# Side-chain replacements in a minibinder for small heat shock protein C2

The target is bacterial small heat shock protein C2.

Target sequence: MAIVKYNPIKELRTMQEQMNRLLDLAWNRETGEDMREGVWQPAVDIYEDDESVVIKAEIPDVDQKDIEVKIEDNTLTLKGERRHDQSVKKENYHRVERYYGTFQRSFHLPHTIAQEKIKASCDRGVLTITLPKKGEKKPKQITVEVK

Starting binder sequence: SRKKMFNFMFKAFAILSAQFVAKTPSKKKAKKYKKYMLKVIRKYKRKFKKGELANLNPFQVADLMMVKVYKFVDDNQ

In silico complex, binder last:
Amino acid sequence: MAIVKYNPIKELRTMQEQMNRLLDLAWNRETGEDMREGVWQPAVDIYEDDESVVIKAEIPDVDQKDIEVKIEDNTLTLKGERRHDQSVKKENYHRVERYYGTFQRSFHLPHTIAQEKIKASCDRGVLTITLPKKGEKKPKQITVEVK
Amino acid sequence: SRKKMFNFMFKAFAILSAQFVAKTPSKKKAKKYKKYMLKVIRKYKRKFKKGELANLNPFQVADLMMVKVYKFVDDNQ
């Protein structure tokens, strides 16, 4: 069993996951008209390897022109809008289970991210934001002097 | 209701903040984190009362609050 060192950023990730879980439970018990229309939040996976952090957000049926990824003050904000099909009259729906309207998620960018190299693409309704890490600094070489 | 959901979110944030602070080994850093996290909670409660969060749901506000905390902790490691 490996000894796990304290990492405050990892503990904050745990806190954020717990927040989202608690809010999901409360949301499901408090679902009403005012919470179903106007504002929604896409499901997100975040994973990391040696080269990058990757965010995958599920935003199906969202037009690419309606997606904005903005970086400000070490904060990445993903926002946009999912619109109703304008050709379908509201009274003709038998069931509406998808959320519509604006969506937004915000993420902290640690100092290790090369913000100028961040890329985003959308495919099959999944927005992928790739956050490359800064390049390795060259190892400091210590010159051994013979006296 | 919207108010009920925001009040729940602020309470949950406060409870989980206390748990994060309790896990912080350095007593000095724990005090700094606690003070800042309470400041964030107070700031966003004020914004809610002023109607400045009208276009955001509780998930989105929690995200913004977490971003503030991440930045503070990252800057104070």

Every structure and effect reported here comes from a computer prediction, not from a measurement.

## Candidate 1: L16V and Q60T

What follows from shortening two binder side chains, with L16V in helix 1 and Q60T in helix 3?

Prediction: The pair is tolerated, and the starting design remains the parent sequence. V16 loses the target's Q18 but retains M15 and M19, while T60 lies against target Q104 as glutamine does. The shorter side chains apparently preserve enough packing.

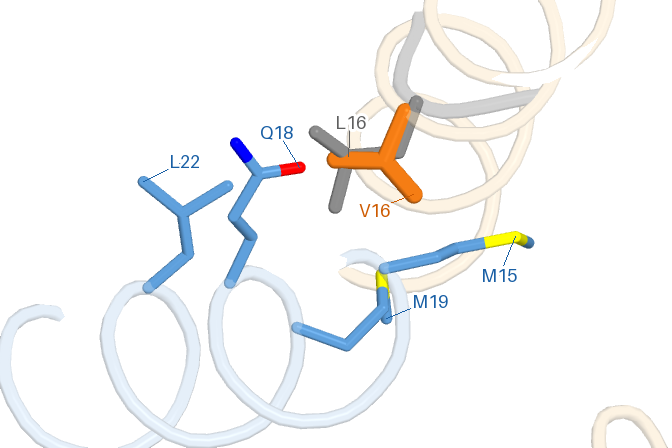
L16V beside target M15, Q18, M19 and L22, with the old side chain gray, the new one orange and target residues blue. In every panel, a dashed line is a polar contact in that particular model; the text goes by what most predictions agree on, which may be fewer bonds.

## Candidate 2: A12M and F20M

How do two methionines in helix 1, A12M and F20M, fare?

Prediction: The ranking is about the same. Binder M12 adds target L22 to alanine's contact with M19, and M20 takes over phenylalanine's place against target P8, E11 and L12. Binder M37 loses target M15. Neither replacement is kept.

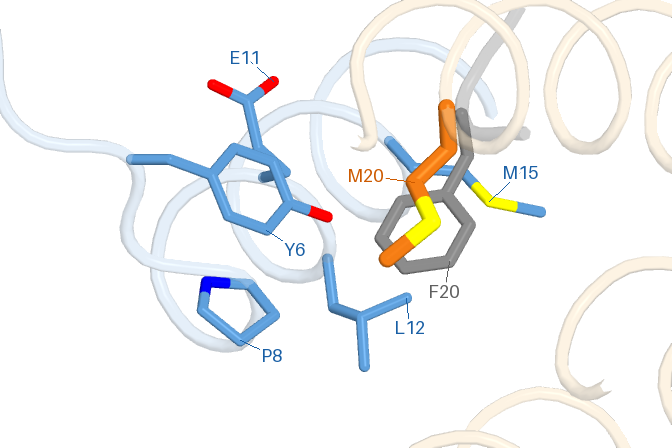
F20M with target Y6, P8, E11, L12 and M15.

## Candidate 3: Q19M

Does Q19M, a polar-to-hydrophobic change in helix 1, matter?

Prediction: It is neutral and is not adopted. The binder's glutamine only grazes target Q18, and methionine finds no consistent partner, so this position probably contributes little to the interface.

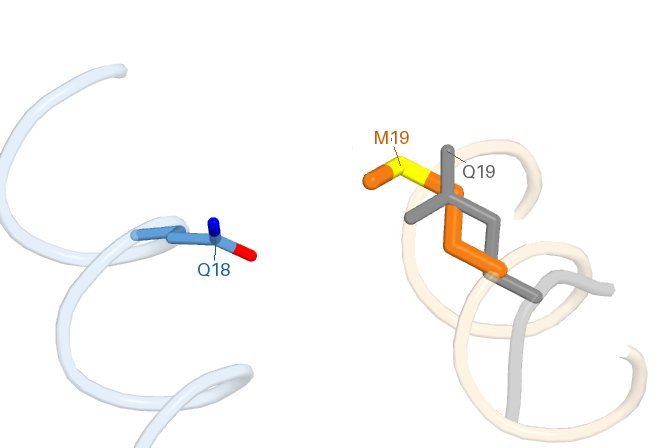
Q19M near target Q18.

## Candidate 4: A62H and Y70F

What happens when helix 3 receives A62H and Y70F?

Prediction: This candidate ranks higher and becomes the parent sequence. Binder A62 scarcely reaches target M19 and L23, whereas H62 rests against both and against Q16. F70 retains tyrosine's packing with target I9, L12, R13 and H108, giving up hydrogen bonds to Q16 and the R13 backbone. Histidine may fill spare room, but the two effects cannot be separated.

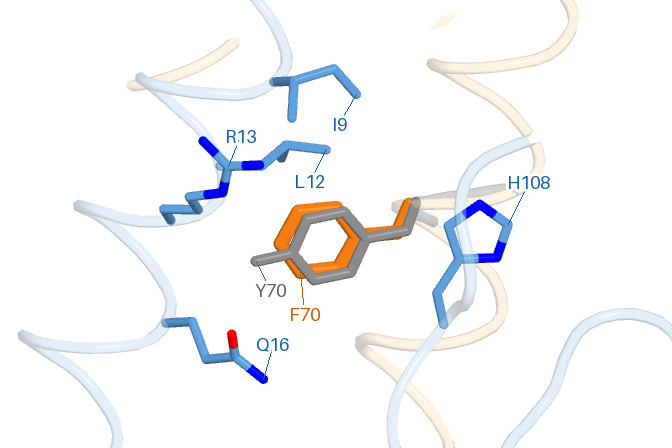
Y70F among target I9, L12, R13, Q16 and H108.

## Candidate 5: F70V

What is the effect of exchanging that helix 3 ring for a small branched side chain, F70V?

Prediction: The replacement is predicted to diminish binding and is dropped. Valine still meets target L12 and H108 but no longer reaches I9 or R13. An aromatic ring, whether tyrosine or phenylalanine, seems to provide the bulk needed to span all four.

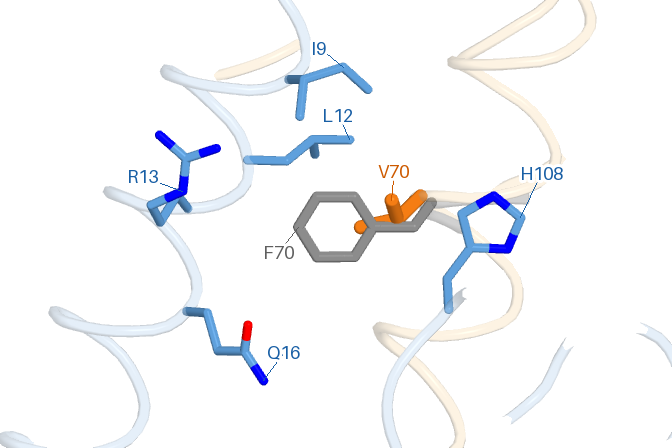
F70V among target I9, L12, R13, Q16 and H108.

## Candidate 6: M5R and D63Q

How does the binder respond to M5R in helix 1 with D63Q in helix 3?

Prediction: It ranks lower, so the parent sequence stands. R5 forms a salt bridge with target E30 and keeps W27, but loses methionine's contact with A26. Neutral Q63 hydrogen-bonds to target S106 yet gives up aspartate's salt bridge with R105. The missing charge pair is a plausible cause, though M5R may contribute.

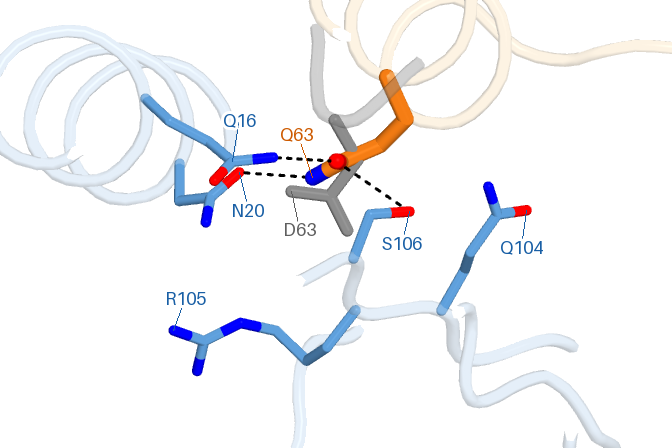
D63Q with target Q16, N20, Q104, R105 and S106.

## Candidate 7: F20Y and D63E

What comes of adding a hydroxyl in helix 1, F20Y, and lengthening an acid in helix 3, D63E?

Prediction: The calculation favors the pair, and both enter the parent sequence. Y20 keeps the packing against target E11 and L12 and hydrogen-bonds to the P8 backbone. E63 preserves the salt bridge with target R105 and the hydrogen bond to the S106 backbone, while also packing against S106. Nearby, binder Q60 gains a hydrogen bond to the target's Q104 backbone. Either replacement could account for the gain.

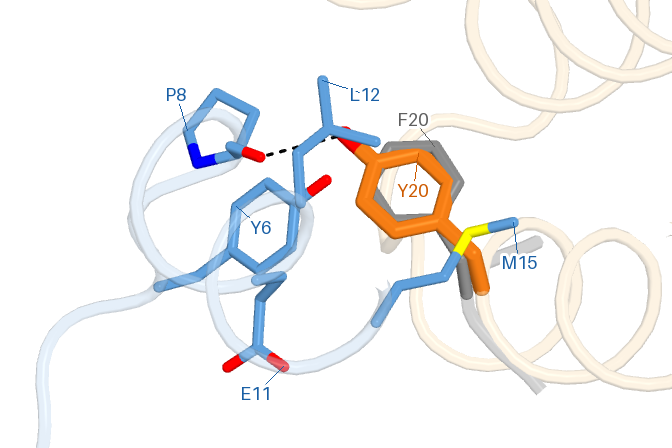
F20Y with target Y6, P8, E11, L12 and M15.

## Candidate 8: K4R

Does K4R, near the start of helix 1, alter the ranking?

Prediction: It makes no real difference and is not retained. Arginine forms a salt bridge with target E30, where the parent's lysine has no stable contact. A charge pair at the edge of an interface may gain little because water competes for both partners.

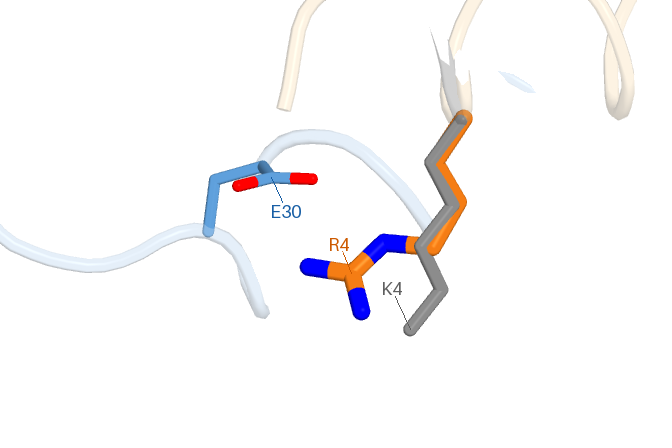
K4R near target E30.

## Candidate 9: L56Q

What does the polar replacement L56Q do in the loop before helix 3?

Prediction: It is predicted to be damaging and is discarded. Leucine only brushes target V39 and Q104, and glutamine only Q104, so direct contacts explain little. Binder Q60 loses its hydrogen bond to the Q104 backbone, hinting that leucine helps position this part of the binder.

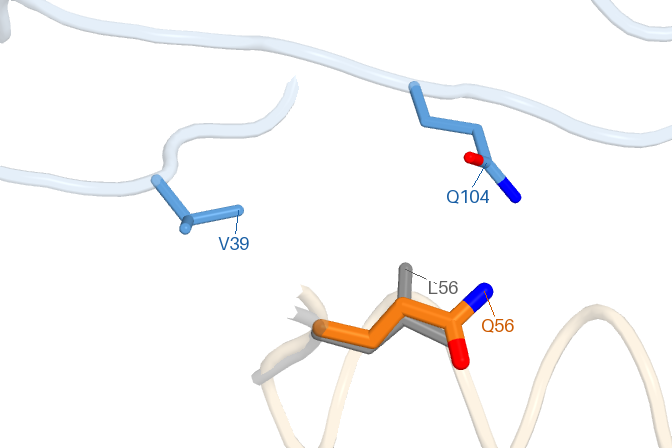
L56Q near target V39 and Q104.

## Candidate 10: N57Q and K71F

How does N57Q in the same loop combine with K71F in helix 3?

Prediction: The candidate ranks far worse and is set aside. In the parent sequence, N57 lies against target W27 and hydrogen-bonds to Q41, while K71 touches target D73 and H108. The model cannot place the new binder reliably, so its contacts are unknown and neither replacement can be singled out.

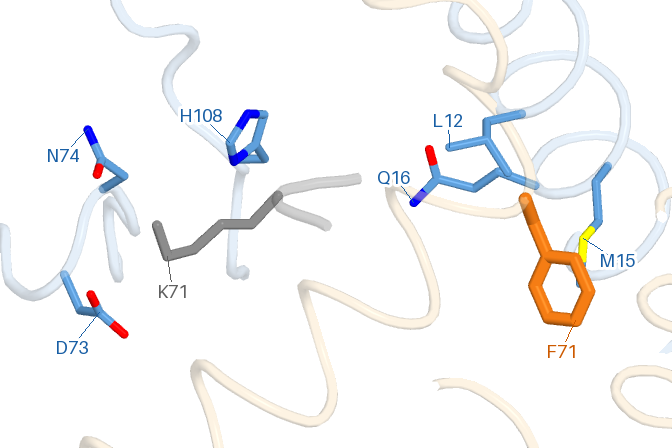
K71F, overlaid on the earlier design's pose, with target L12, M15, Q16, D73, N74 and H108.

## Candidate 11: Y20R and E63S

What results from Y20R in helix 1 together with E63S in helix 3?

Prediction: The pair is strongly disfavored, leaving the parent sequence in place. R20 gains a salt bridge with target E11 and contact with M15, but loses L12 and the P8 hydrogen bond. S63 hydrogen-bonds to target S106 but cannot pair with R105. Binder N57 and Q60 also lose hydrogen bonds. As in candidate 6, removing the acid at position 63 may be costly.

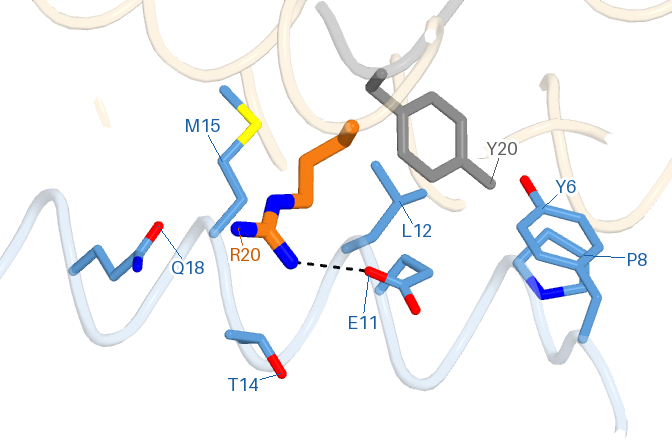
Y20R with target Y6, P8, E11, L12, T14, M15 and Q18.

## Candidate 12: E63Q and M66L

How do two replacements of similar size, E63Q and M66L, fare in helix 3?

Prediction: They are predicted to diminish binding greatly and are rejected. Q63 still touches target R105 and hydrogen-bonds to the S106 backbone, but the salt bridge is gone. L66 keeps target M15 and Q16 and loses L12. Binder N57 and Q60 again lose hydrogen bonds. Every candidate without an acid at 63 has ranked lower, which suggests the charge matters, although each carries a second replacement.

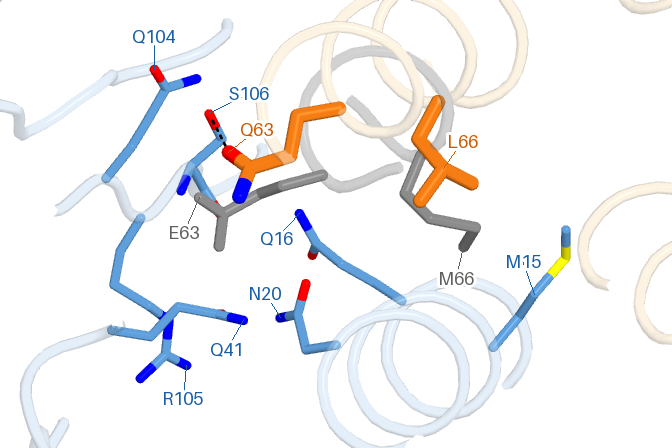
E63Q and M66L with target M15, Q16, N20, Q41, Q104, R105 and S106.

## Candidate 13: K71H

What does K71H change in helix 3?

Prediction: The ranking holds steady, and lysine stays. Histidine keeps contact with target H108 and trades D73 for N74. A full positive charge therefore seems unnecessary at this binder position.

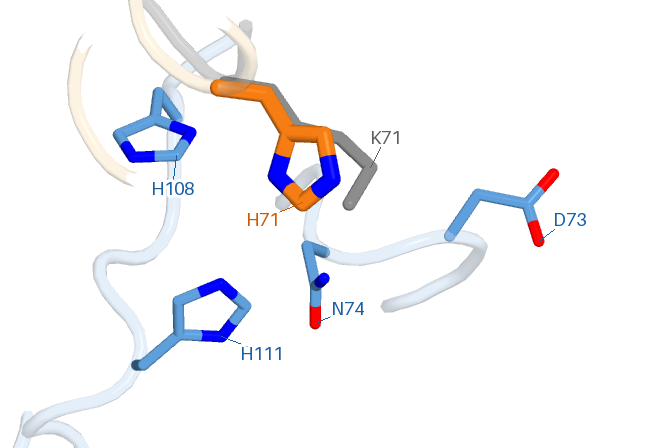
K71H with target D73, N74, H108 and H111.

## Candidate 14: F13W

What is the effect of a larger ring in helix 1, F13W?

Prediction: It is tolerated but not carried forward. Tryptophan covers the same target residues as phenylalanine, M15 and M19. The site appears to have room for the extra bulk without offering it a new partner.

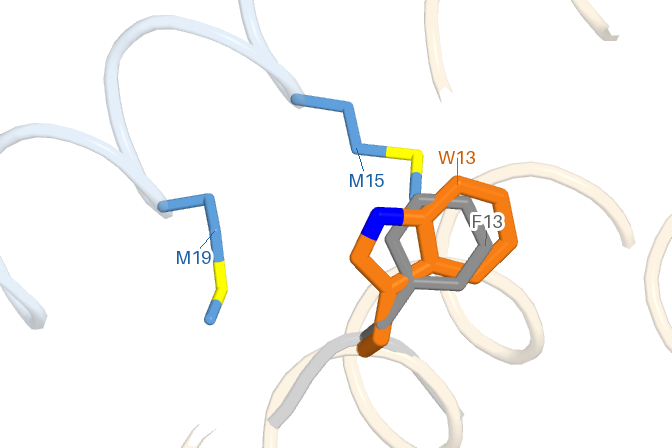
F13W beside target M15 and M19.

## Candidate 15: F13Y

And what about a hydroxyl on the same ring, F13Y?

Prediction: This candidate ranks level with the parent sequence, which keeps F13. Tyrosine holds on to target M15, loses M19 and makes no hydrogen bond to the target. All three aromatic residues seem to serve about equally here.

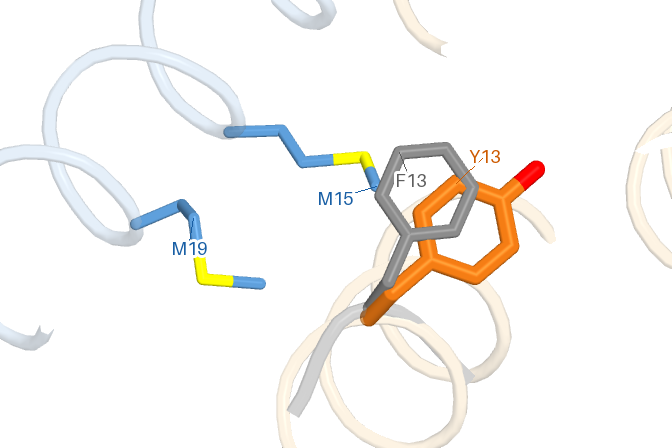
F13Y beside target M15 and M19.

## Candidate 16: D74E

What does one more methylene group, D74E, do near the end of helix 3?

Prediction: It is predicted to boost binding and joins the parent sequence. Glutamate keeps aspartate's hydrogen bond to target H108, packs against P110 and H111, and adds a hydrogen bond to the H111 backbone. With the charge unchanged, longer reach into this target loop is the likely explanation.

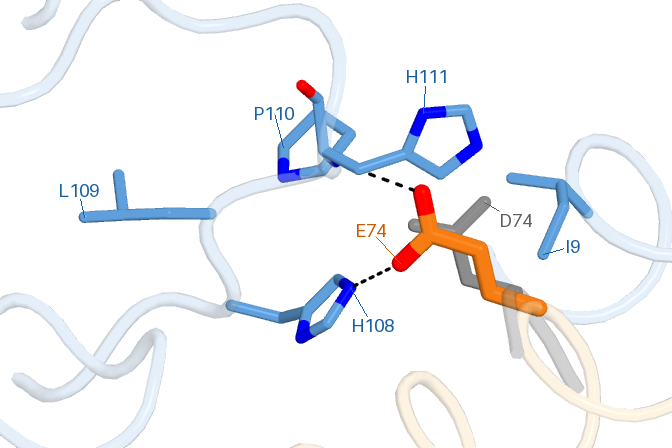
D74E with target I9, H108, L109, P110 and H111.

## Candidate 17: Y20K and K23R

How does helix 1 respond to Y20K with K23R?

Prediction: The effect is neutral, and neither is kept. K20 trades target L12 and the P8 hydrogen bond for contact with M15 and a salt bridge with E11. R23 also pairs with E11, which lysine hardly touches. The new charge pairs may offset the loss of the ring. Since K20 behaves much like R20, this points toward E63S as the greater problem in candidate 11.

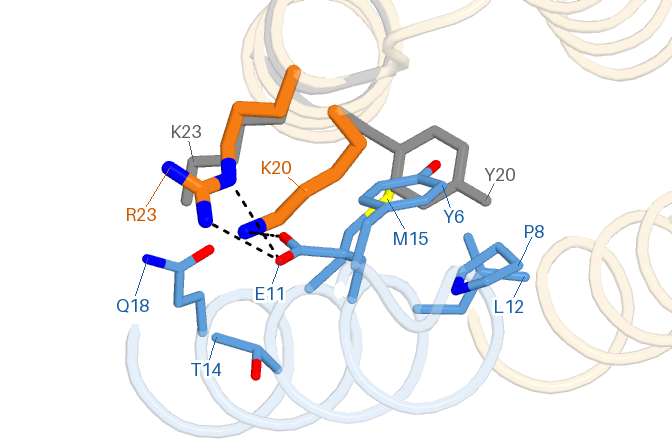
Y20K and K23R with target Y6, P8, E11, L12, T14, M15 and Q18.

## Candidate 18: N57L and E74H

What follows from N57L in the loop and E74H in helix 3?

Prediction: The candidate ranks much lower and is dropped. L57 lies against target V39 and W40, but loses W27 and cannot reproduce asparagine's hydrogen bonds to Q41 and the V39 backbone. H74 keeps target H108 and P110 and gains I9, but loses H111. Both sites give up hydrogen bonds, so either could be responsible.

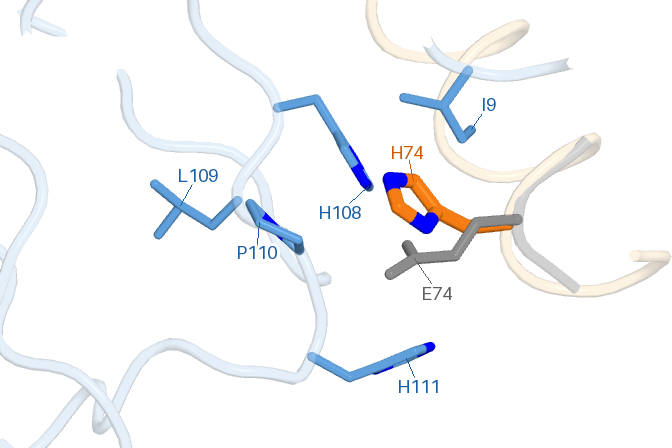
E74H with target I9, H108, L109, P110 and H111.

## Candidate 19: V67I and E74N

How do V67I and E74N, both in helix 3, affect the design?

Prediction: They are predicted to be severely damaging and are not kept. I67 meets the same target residues as valine: T75, S106, F107 and H108. The short, neutral N74 only skims target I9 and H108, losing both of glutamate's hydrogen bonds. That loss is the more visible explanation, although crowding by isoleucine cannot be excluded.

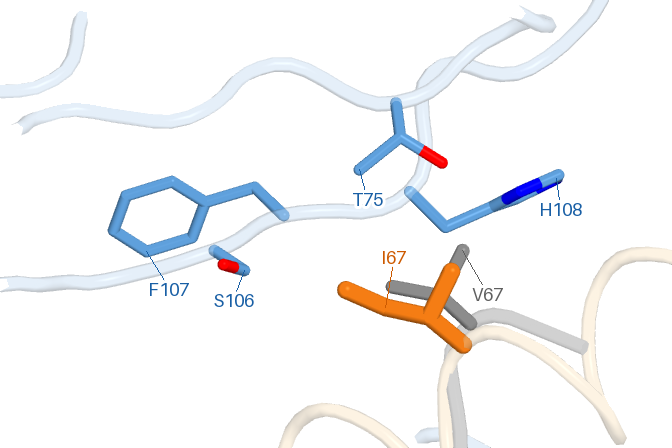
V67I with target T75, S106, F107 and H108.

## The resulting design

Candidate 16 is the best overall and ranks far higher than the start, with a confidently predicted interface. It carries F20Y, A62H, D63E, Y70F and D74E.

Final binder sequence: SRKKMFNFMFKAFAILSAQYVAKTPSKKKAKKYKKYMLKVIRKYKRKFKKGELANLNPFQVHELMMVKVFKFVEDNQ

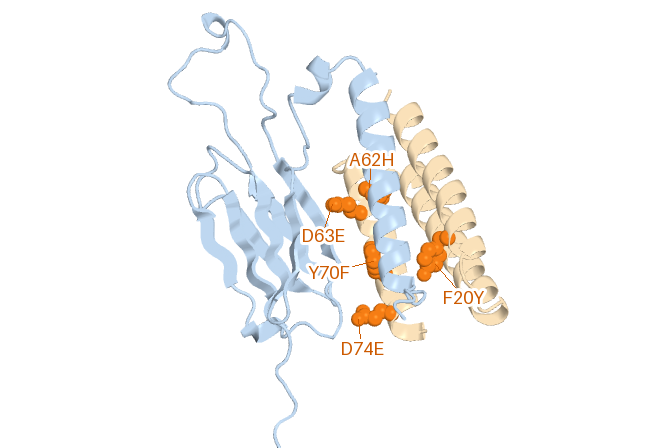
The final complex, with the target pale blue, the binder pale orange and side chains that differ from the start as orange spheres.

## What this target wants from a binder

The predictions favor hydrophobic coverage of the target's helical face. Binder M5, F8, M9, A12, F13 and L16 cover the stretch from target M15 to W27, while F59 and H62 meet L23, and M66, V69, F70 and V73 gather around L12. Position 70 does best with an aromatic ring. Positions 13 and 20 are more permissive, accepting other rings at 13 and, in paired replacements, methionine or lysine at 20.

Along the target's strand and loops, the predictions favor well-placed polar groups around the packing of binder V67. These are an acid at 63 facing target R105, glutamate at 74 reaching H108 and H111, and probably asparagine at 57 for Q41 and the V39 backbone. The evidence for 57 and 63 comes only from paired replacements.

The calculations argue against shrinking position 70 to valine, replacing L56 with glutamine and, less certainly, removing either acid or altering N57. An added salt bridge at position 4 or a hydrophobic side chain at 19 brings no predicted benefit.